The target is acylphosphatase from Bacteroidota: MKTVRLIIKGKVQGVFYRATAKDVADLTGVKGWVKNLPDNNVEITATATEETLQKFINWCKQGPPKARVDDVIVEELDLEEFNGFRIIR

The starting binder is a nanobody, numbered sequentially along its chain: EVQLVESGGGLVQTGDSLRLSCAASGSSFASFFAAWFRQAPGKQRELVARVTFGESPEYADFAKVRFTISRDTAKQTVYLQMSSLRPEDTAVYYCAVVDGFKLYWGQGTQVTVSS

A model of the two together, with the target as the first chain:
């Protein structure tokens, strides 16, 4: 189990990125949260097995159909447990 | 490209059982995460159950006792066996998969449970 912070750069707000990320996280078993940042990027904190996180990160690099993902910055954090995956406003 | 076709929904009475099927075409299920979601009128879509290749299934709390997810890799099909159905189980049930790059949804199958 690992925890990562992801910064999703590009045209990623107003394109259902957060809602779709929650569906993917629920489907794959990723726990954590997603929020929009003031700089128009998206931030995710995600906890799962390393194998599941790599698959989740691969999805994050694509995003939903209307998104344009320019970069995904990955930072490993100290392990943190979450109850489900939430959208934070 | 993956296409998902749900079937097995319908109108049933409280206490009945129903088995939903989700058949995949286009790509192999062998490496997919697969799940059932449901959406009742006026509510947000919610996870019912999920299965990954080689791991035990996981269930939402409301489903743990009454519902069983399974897969048949040879038929490229995921099932949801629902028993002891209640009116609050009335919803459109959706199959979903992730192939490592894209999230795919079926069109949904309606389950209606009458009193």
């Amino acid at each position: 189990m690992k925890t990562v912070r992801l910064i999703i750069k590009g045209k990623v707000q107003g394109v259902f990125y957060r809602a779709t990320a929650k569906d993917v996280a629920d489907l794959t078993g990723v726990k954590g949260w997603v929020k929009n940042l003031p700089d128009n990027n998206v931030e995710i904190t995600a906890t799962a097995t390393e194998e599941t996180l790599q698959k989740f990160i691969n999805w994050c690099k694509q995003g939903p159909p209307k998104a344009r993902v320019d970069d995904v910055i990955v930072e490993e954090l100290d392990l943190e447990e979450f109850n489900g995956f939430r959208i934070i406003r | 490209e993956v296409q998902l076709v749900e079937s097995g929904g319908g109108l049933v009475q409280t206490g009945d059982s129903l088995r939903l099927s989700c058949a995949a075409s286009g790509s192999s299920f062998a490496s997919f995460f697969a799940a059932w979601f449901r959406q009742a009128p006026g509510k947000q879509r919610e996870l019912v159950a999920r299965v990954t290749f080689g791991e035990s299934p996981e269930y939402a709390d409301f489903a743990k006792v009454r519902f069983t997810i399974s897969r048949d890799t040879a038929k490229q099909t995921v099932y949801l066996q629902m028993s002891s159905l209640r009116p609050e189980d009335t919803a459109v049930y959706y199959c979903a998969v992730v192939d490592g790059f894209k999230l795919y949804w079926g069109q949904g199958t309606q389950v209606t449970v009458s009193s």

All structures and binding effects described here are computed, and none has been tested by experiment.

Q: What does K102->I do in the binder's CDR3?

A: It brings a predicted loss. K102 only grazes target W59, yet with isoleucine the binder has no reliable modelled placement. So faint a contact does not explain the result.

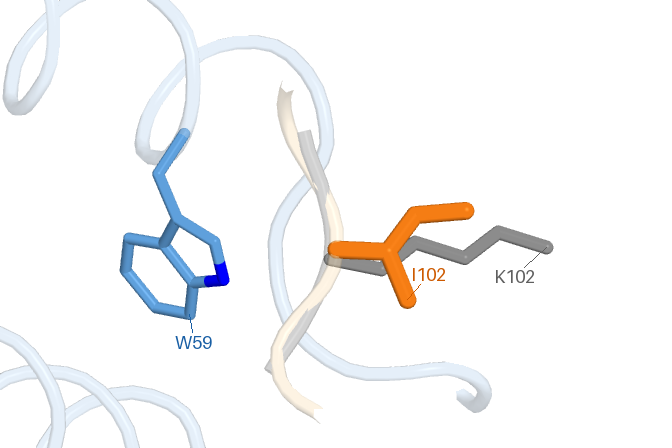
Binder K102->I near target W59, with the old side chain in gray, the new one in orange and the target in blue. Dashes in these pictures mark polar contacts in a single prediction; the text goes by what most predictions agree on, which may be fewer bonds.

Q: How does F33->L/A34->G fare in CDR1?

A: It comes out behind in the prediction. Binder F33 rests against target L27, T28 and K55, while A34 just reaches L27. The variant's pose is uncertain. Leucine may cover that patch less well than a broad ring, or glycine may loosen the backbone.

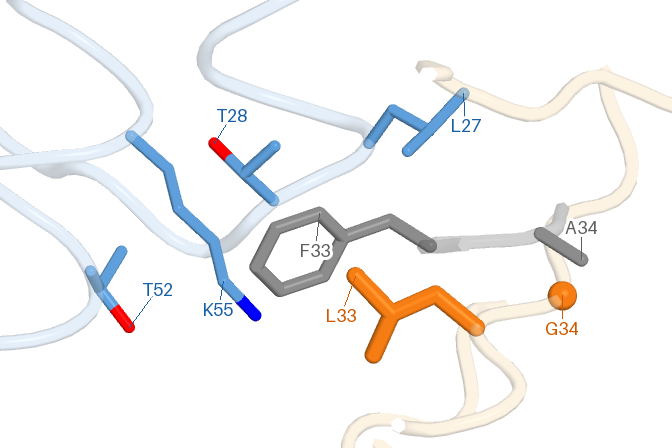
Binder F33->L/A34->G beside target L27, T28, T52 and K55.

Q: What about R50->L/V98->M, in CDR2 and CDR3?

A: This is expected to be a much weaker binder. R50 lies along target L27, T28 and G29 and hydrogen-bonds to the T28 backbone, while V98 meets target V24 and L27. No dependable pose emerges after the edits. A leucine side chain cannot make that hydrogen bond, though methionine may share the blame.

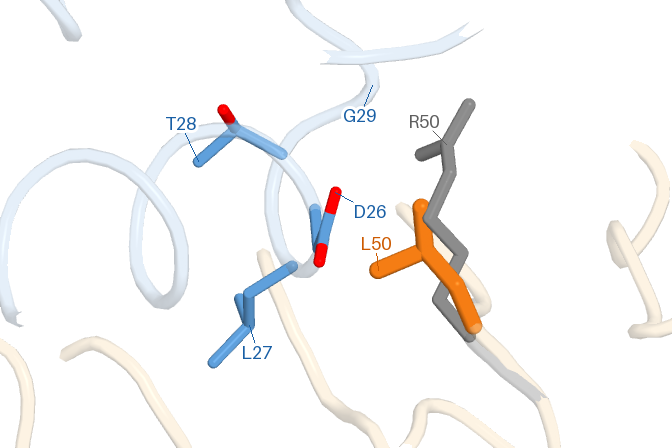
Binder R50->L, overlaid on the earlier pose, by target D26, L27, T28 and G29.

Q: What happens with A96->L/F101->L in CDR3?

A: A large loss is predicted. Binder A96 brushes target L27 and F101 leans on target Q62, but the variant's contacts cannot be assigned with confidence. Crowding at position 96 is one possible cause, although the two edits cannot be separated.

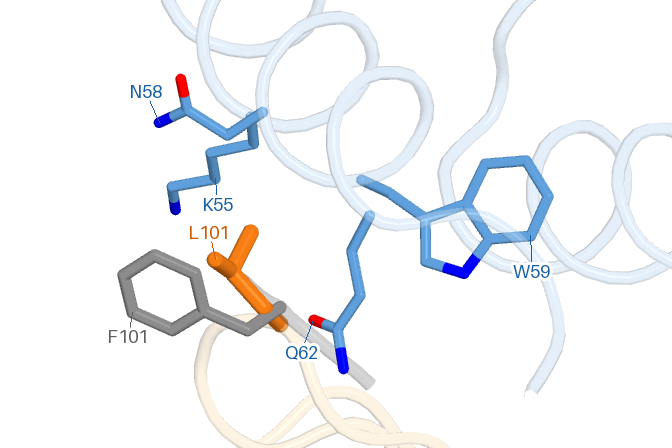
Binder F101->L near target K55, N58, W59 and Q62.

Q: How does A34->V/F101->S compare?

A: It comes out ahead in the prediction and replaces the starting design as the current lead. Binder position 34 still only grazes target L27, and serine trades the ring's packing against target Q62 for light contact with N58, W59 and Q62. In the framework, F37 gains contact with target D23, and L47 with target D26. The binder may be seated better overall, but neither edit can be credited alone.

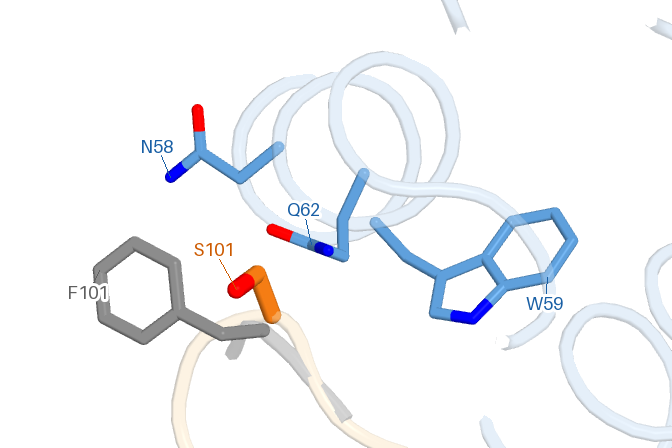
Binder F101->S beside target N58, W59 and Q62.

Q: What does R50->I do to the current lead?

A: It is expected to hurt badly. Arginine covers target L27, T28 and G29, and with isoleucine the pose becomes unreliable. Backbone carbonyls are often exposed where a helix ends, as this one does, so the site probably suits a long hydrogen-bond donor better than a branched hydrocarbon. That also fits the earlier variant containing R50->L.

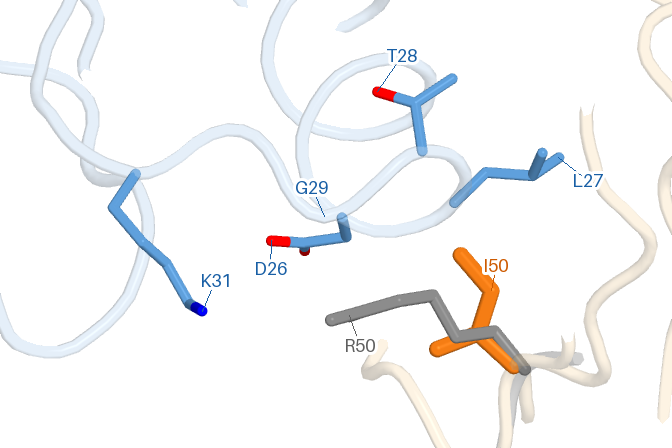
Binder R50->I, overlaid on the earlier pose, near target L27, T28, G29 and K31.

Q: And F33->Y/S101->I?

A: The variant is predicted to bind more weakly. Binder Y33 keeps the ring's contacts with target L27, T28 and K55, and I101 presses on target N58 and Q62, which serine only skims. The contacts do not explain the loss, and fuller packing evidently guarantees no gain.

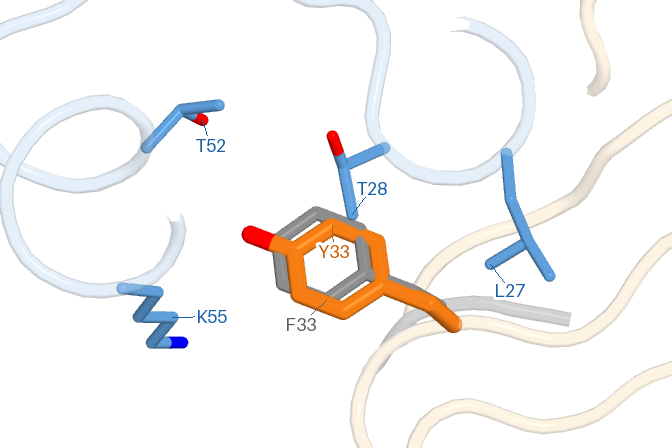
Binder F33->Y by target L27, T28, T52 and K55.

Q: What comes of F32->L in CDR1?

A: Predicted binding is about the same, so the edit is not kept. Unlike its neighbor F33, binder position 32 makes no consistent target contact with either side chain.

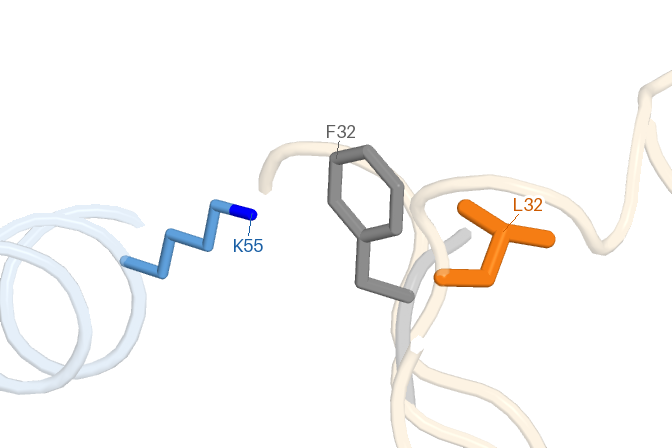
Binder F32->L with target K55.

Q: How about F32->R/F33->L?

A: This falls far behind in the prediction. Binder F32 has no regular partner, whereas F33 sits against target L27, T28 and K55, and the variant cannot be placed reliably. Both variants containing F33->L lose ground, which suggests that the ring matters, but each carries a second edit that may contribute.

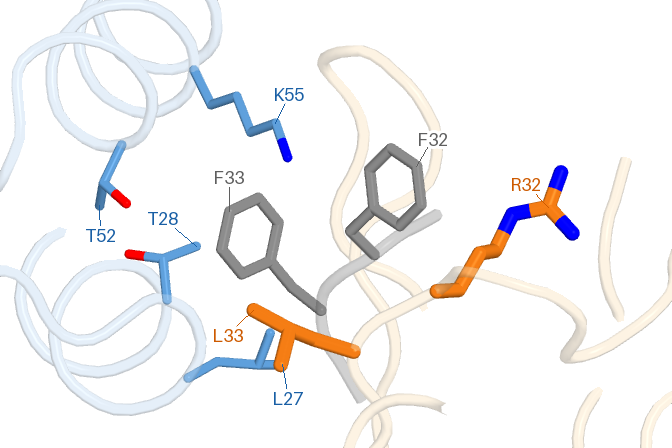
Binder F32->R/F33->L near target L27, T28, T52 and K55.

Q: What is the effect of F32->V?

A: The prediction is essentially unchanged, and the current lead stays. Neither phenylalanine nor valine holds a target contact here, which probably explains why the smaller side chain is tolerated.

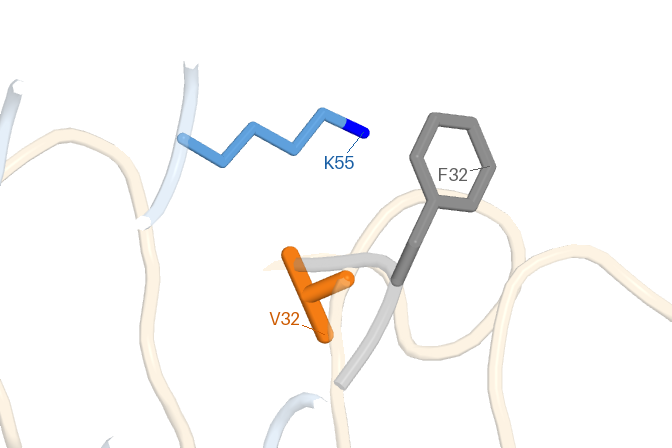
Binder F32->V with target K55.

Q: What does A96->Y do at the base of CDR3?

A: It gives a large predicted loss. Alanine sits just within reach of target L27, and tyrosine leaves the binder without a credible pose. Together with the variant containing A96->L, this suggests there is little room for a bulky side chain.

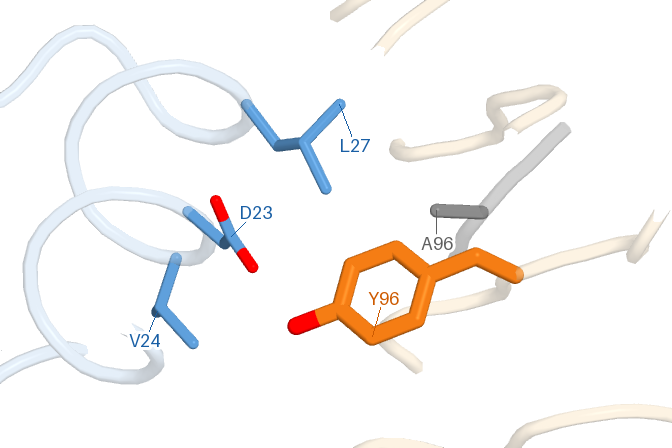
Binder A96->Y beside target D23, V24 and L27.

Q: How does V98->L fare in CDR3?

A: It is predicted to bind much more tightly and becomes the current lead. Valine contacts target V24 and L27, while leucine contacts V24 and W59. One extra carbon seems to let the side chain bridge hydrophobic residues on two target helices, sheltering nonpolar surface from water.

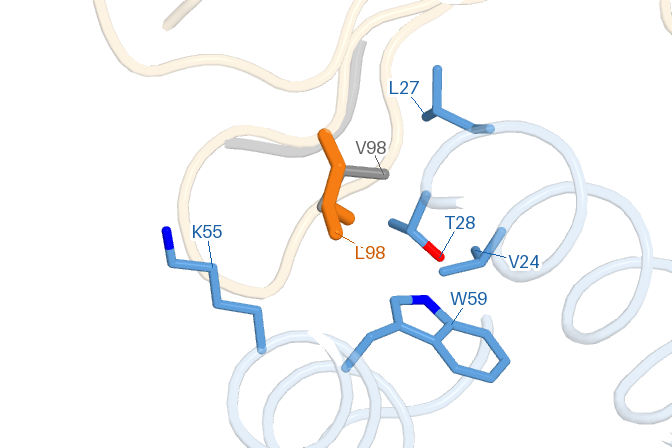
Binder V98->L among target V24, L27, T28, K55 and W59.

Q: What about T52->S in the binder's CDR2?

A: It comes out roughly level in the prediction and is not carried forward. Neither residue engages the target consistently, so the lost methyl group probably matters little.

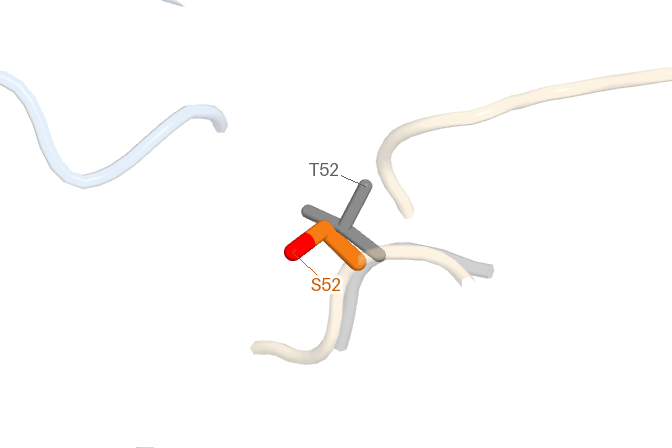
Binder T52->S, with no target residue close enough to draw.

Q: What happens with L98->Y?

A: This is expected to be a weaker binder. Tyrosine keeps target W59, adds L27, T28 and K55, and hydrogen-bonds to the K55 and W59 backbone. The backbones of binder G100 and S101 also gain hydrogen bonds to target N58 and Q62, respectively. However, binder positions 98 and 103 both lose target V24. The larger ring may disturb a close hydrophobic fit that the new bonds cannot make up for.

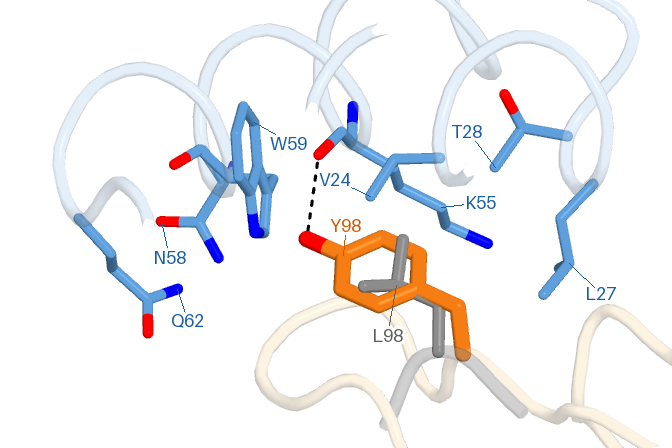
Binder L98->Y among target V24, L27, T28, K55, N58, W59 and Q62.

Q: How does V97->L/L98->F compare?

A: The pair is expected to hurt. Binder F98 retains target V24 and W59 and adds L27, T28 and K55, while position 97 grazes L27 as before. Elsewhere, binder F37 loses target D23. As with tyrosine, a ring at 98 may shift the binder at the expense of another contact, though V97->L could also be responsible.

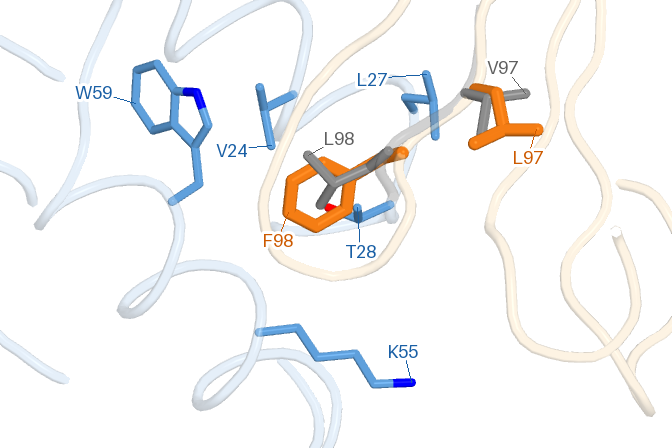
Binder V97->L/L98->F near target V24, L27, T28, K55 and W59.

Q: What comes of F32->S/K102->R?

A: No appreciable change is predicted, so the current lead stands. Binder position 32 still lacks a steady contact, as does K102, while R102 just reaches target Q62. Binder S101 settles against target N58 without evident benefit.

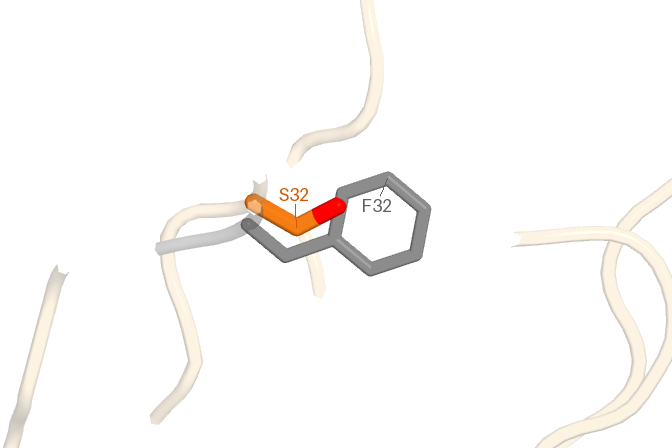
Binder F32->S, with no target residue near enough to show.

The best design overall carries A34->V/V98->L/F101->S and is predicted to bind far more tightly than the starting nanobody: EVQLVESGGGLVQTGDSLRLSCAASGSSFASFFVAWFRQAPGKQRELVARVTFGESPEYADFAKVRFTISRDTAKQTVYLQMSSLRPEDTAVYYCAVLDGSKLYWGQGTQVTVSS

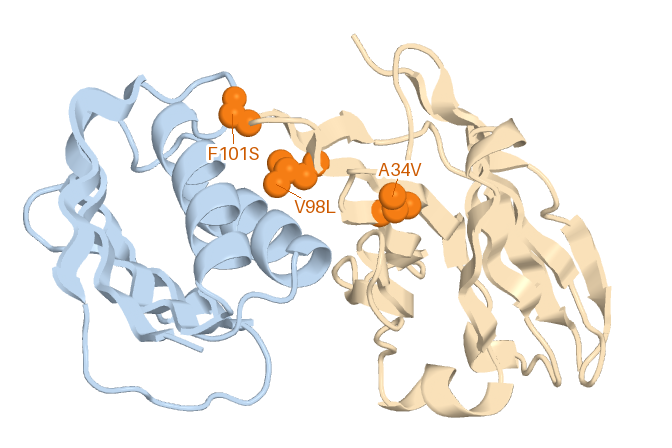
The whole final complex, with the target in pale blue, the binder in pale orange and the side chains changed by A34->V/V98->L/F101->S as orange spheres.

Q: What does this target want from a binder?

A: The predictions favor hydrophobic cover for target V24, L27 and W59, with polar partners around it. Leucine does best among the residues tried at binder position 98, spanning target V24 and W59, while binder L103 also meets V24. Phenylalanine appears preferable at binder position 33, covering target L27, T28 and K55, and binder A35 adds to the contact with L27. Arginine is favored at binder position 50, where it hydrogen-bonds to the backbone of target L27 and T28 in the final model.

Binder F37, L47 and W105 together cover target D23, D26 and L27, and salt bridges join binder R45 to target D23 and binder E58 to target K31. No variant tests these positions.

The predictions argue against bulk at binder position 96, branched hydrocarbons at 50 and aromatic rings at 98, even when a ring adds contacts. Binder V34 and S101 are supported only as a pair, and position 102 appears to accept arginine better than isoleucine. Binder positions 32 and 52 tolerate the single edits tried but offer no predicted gain.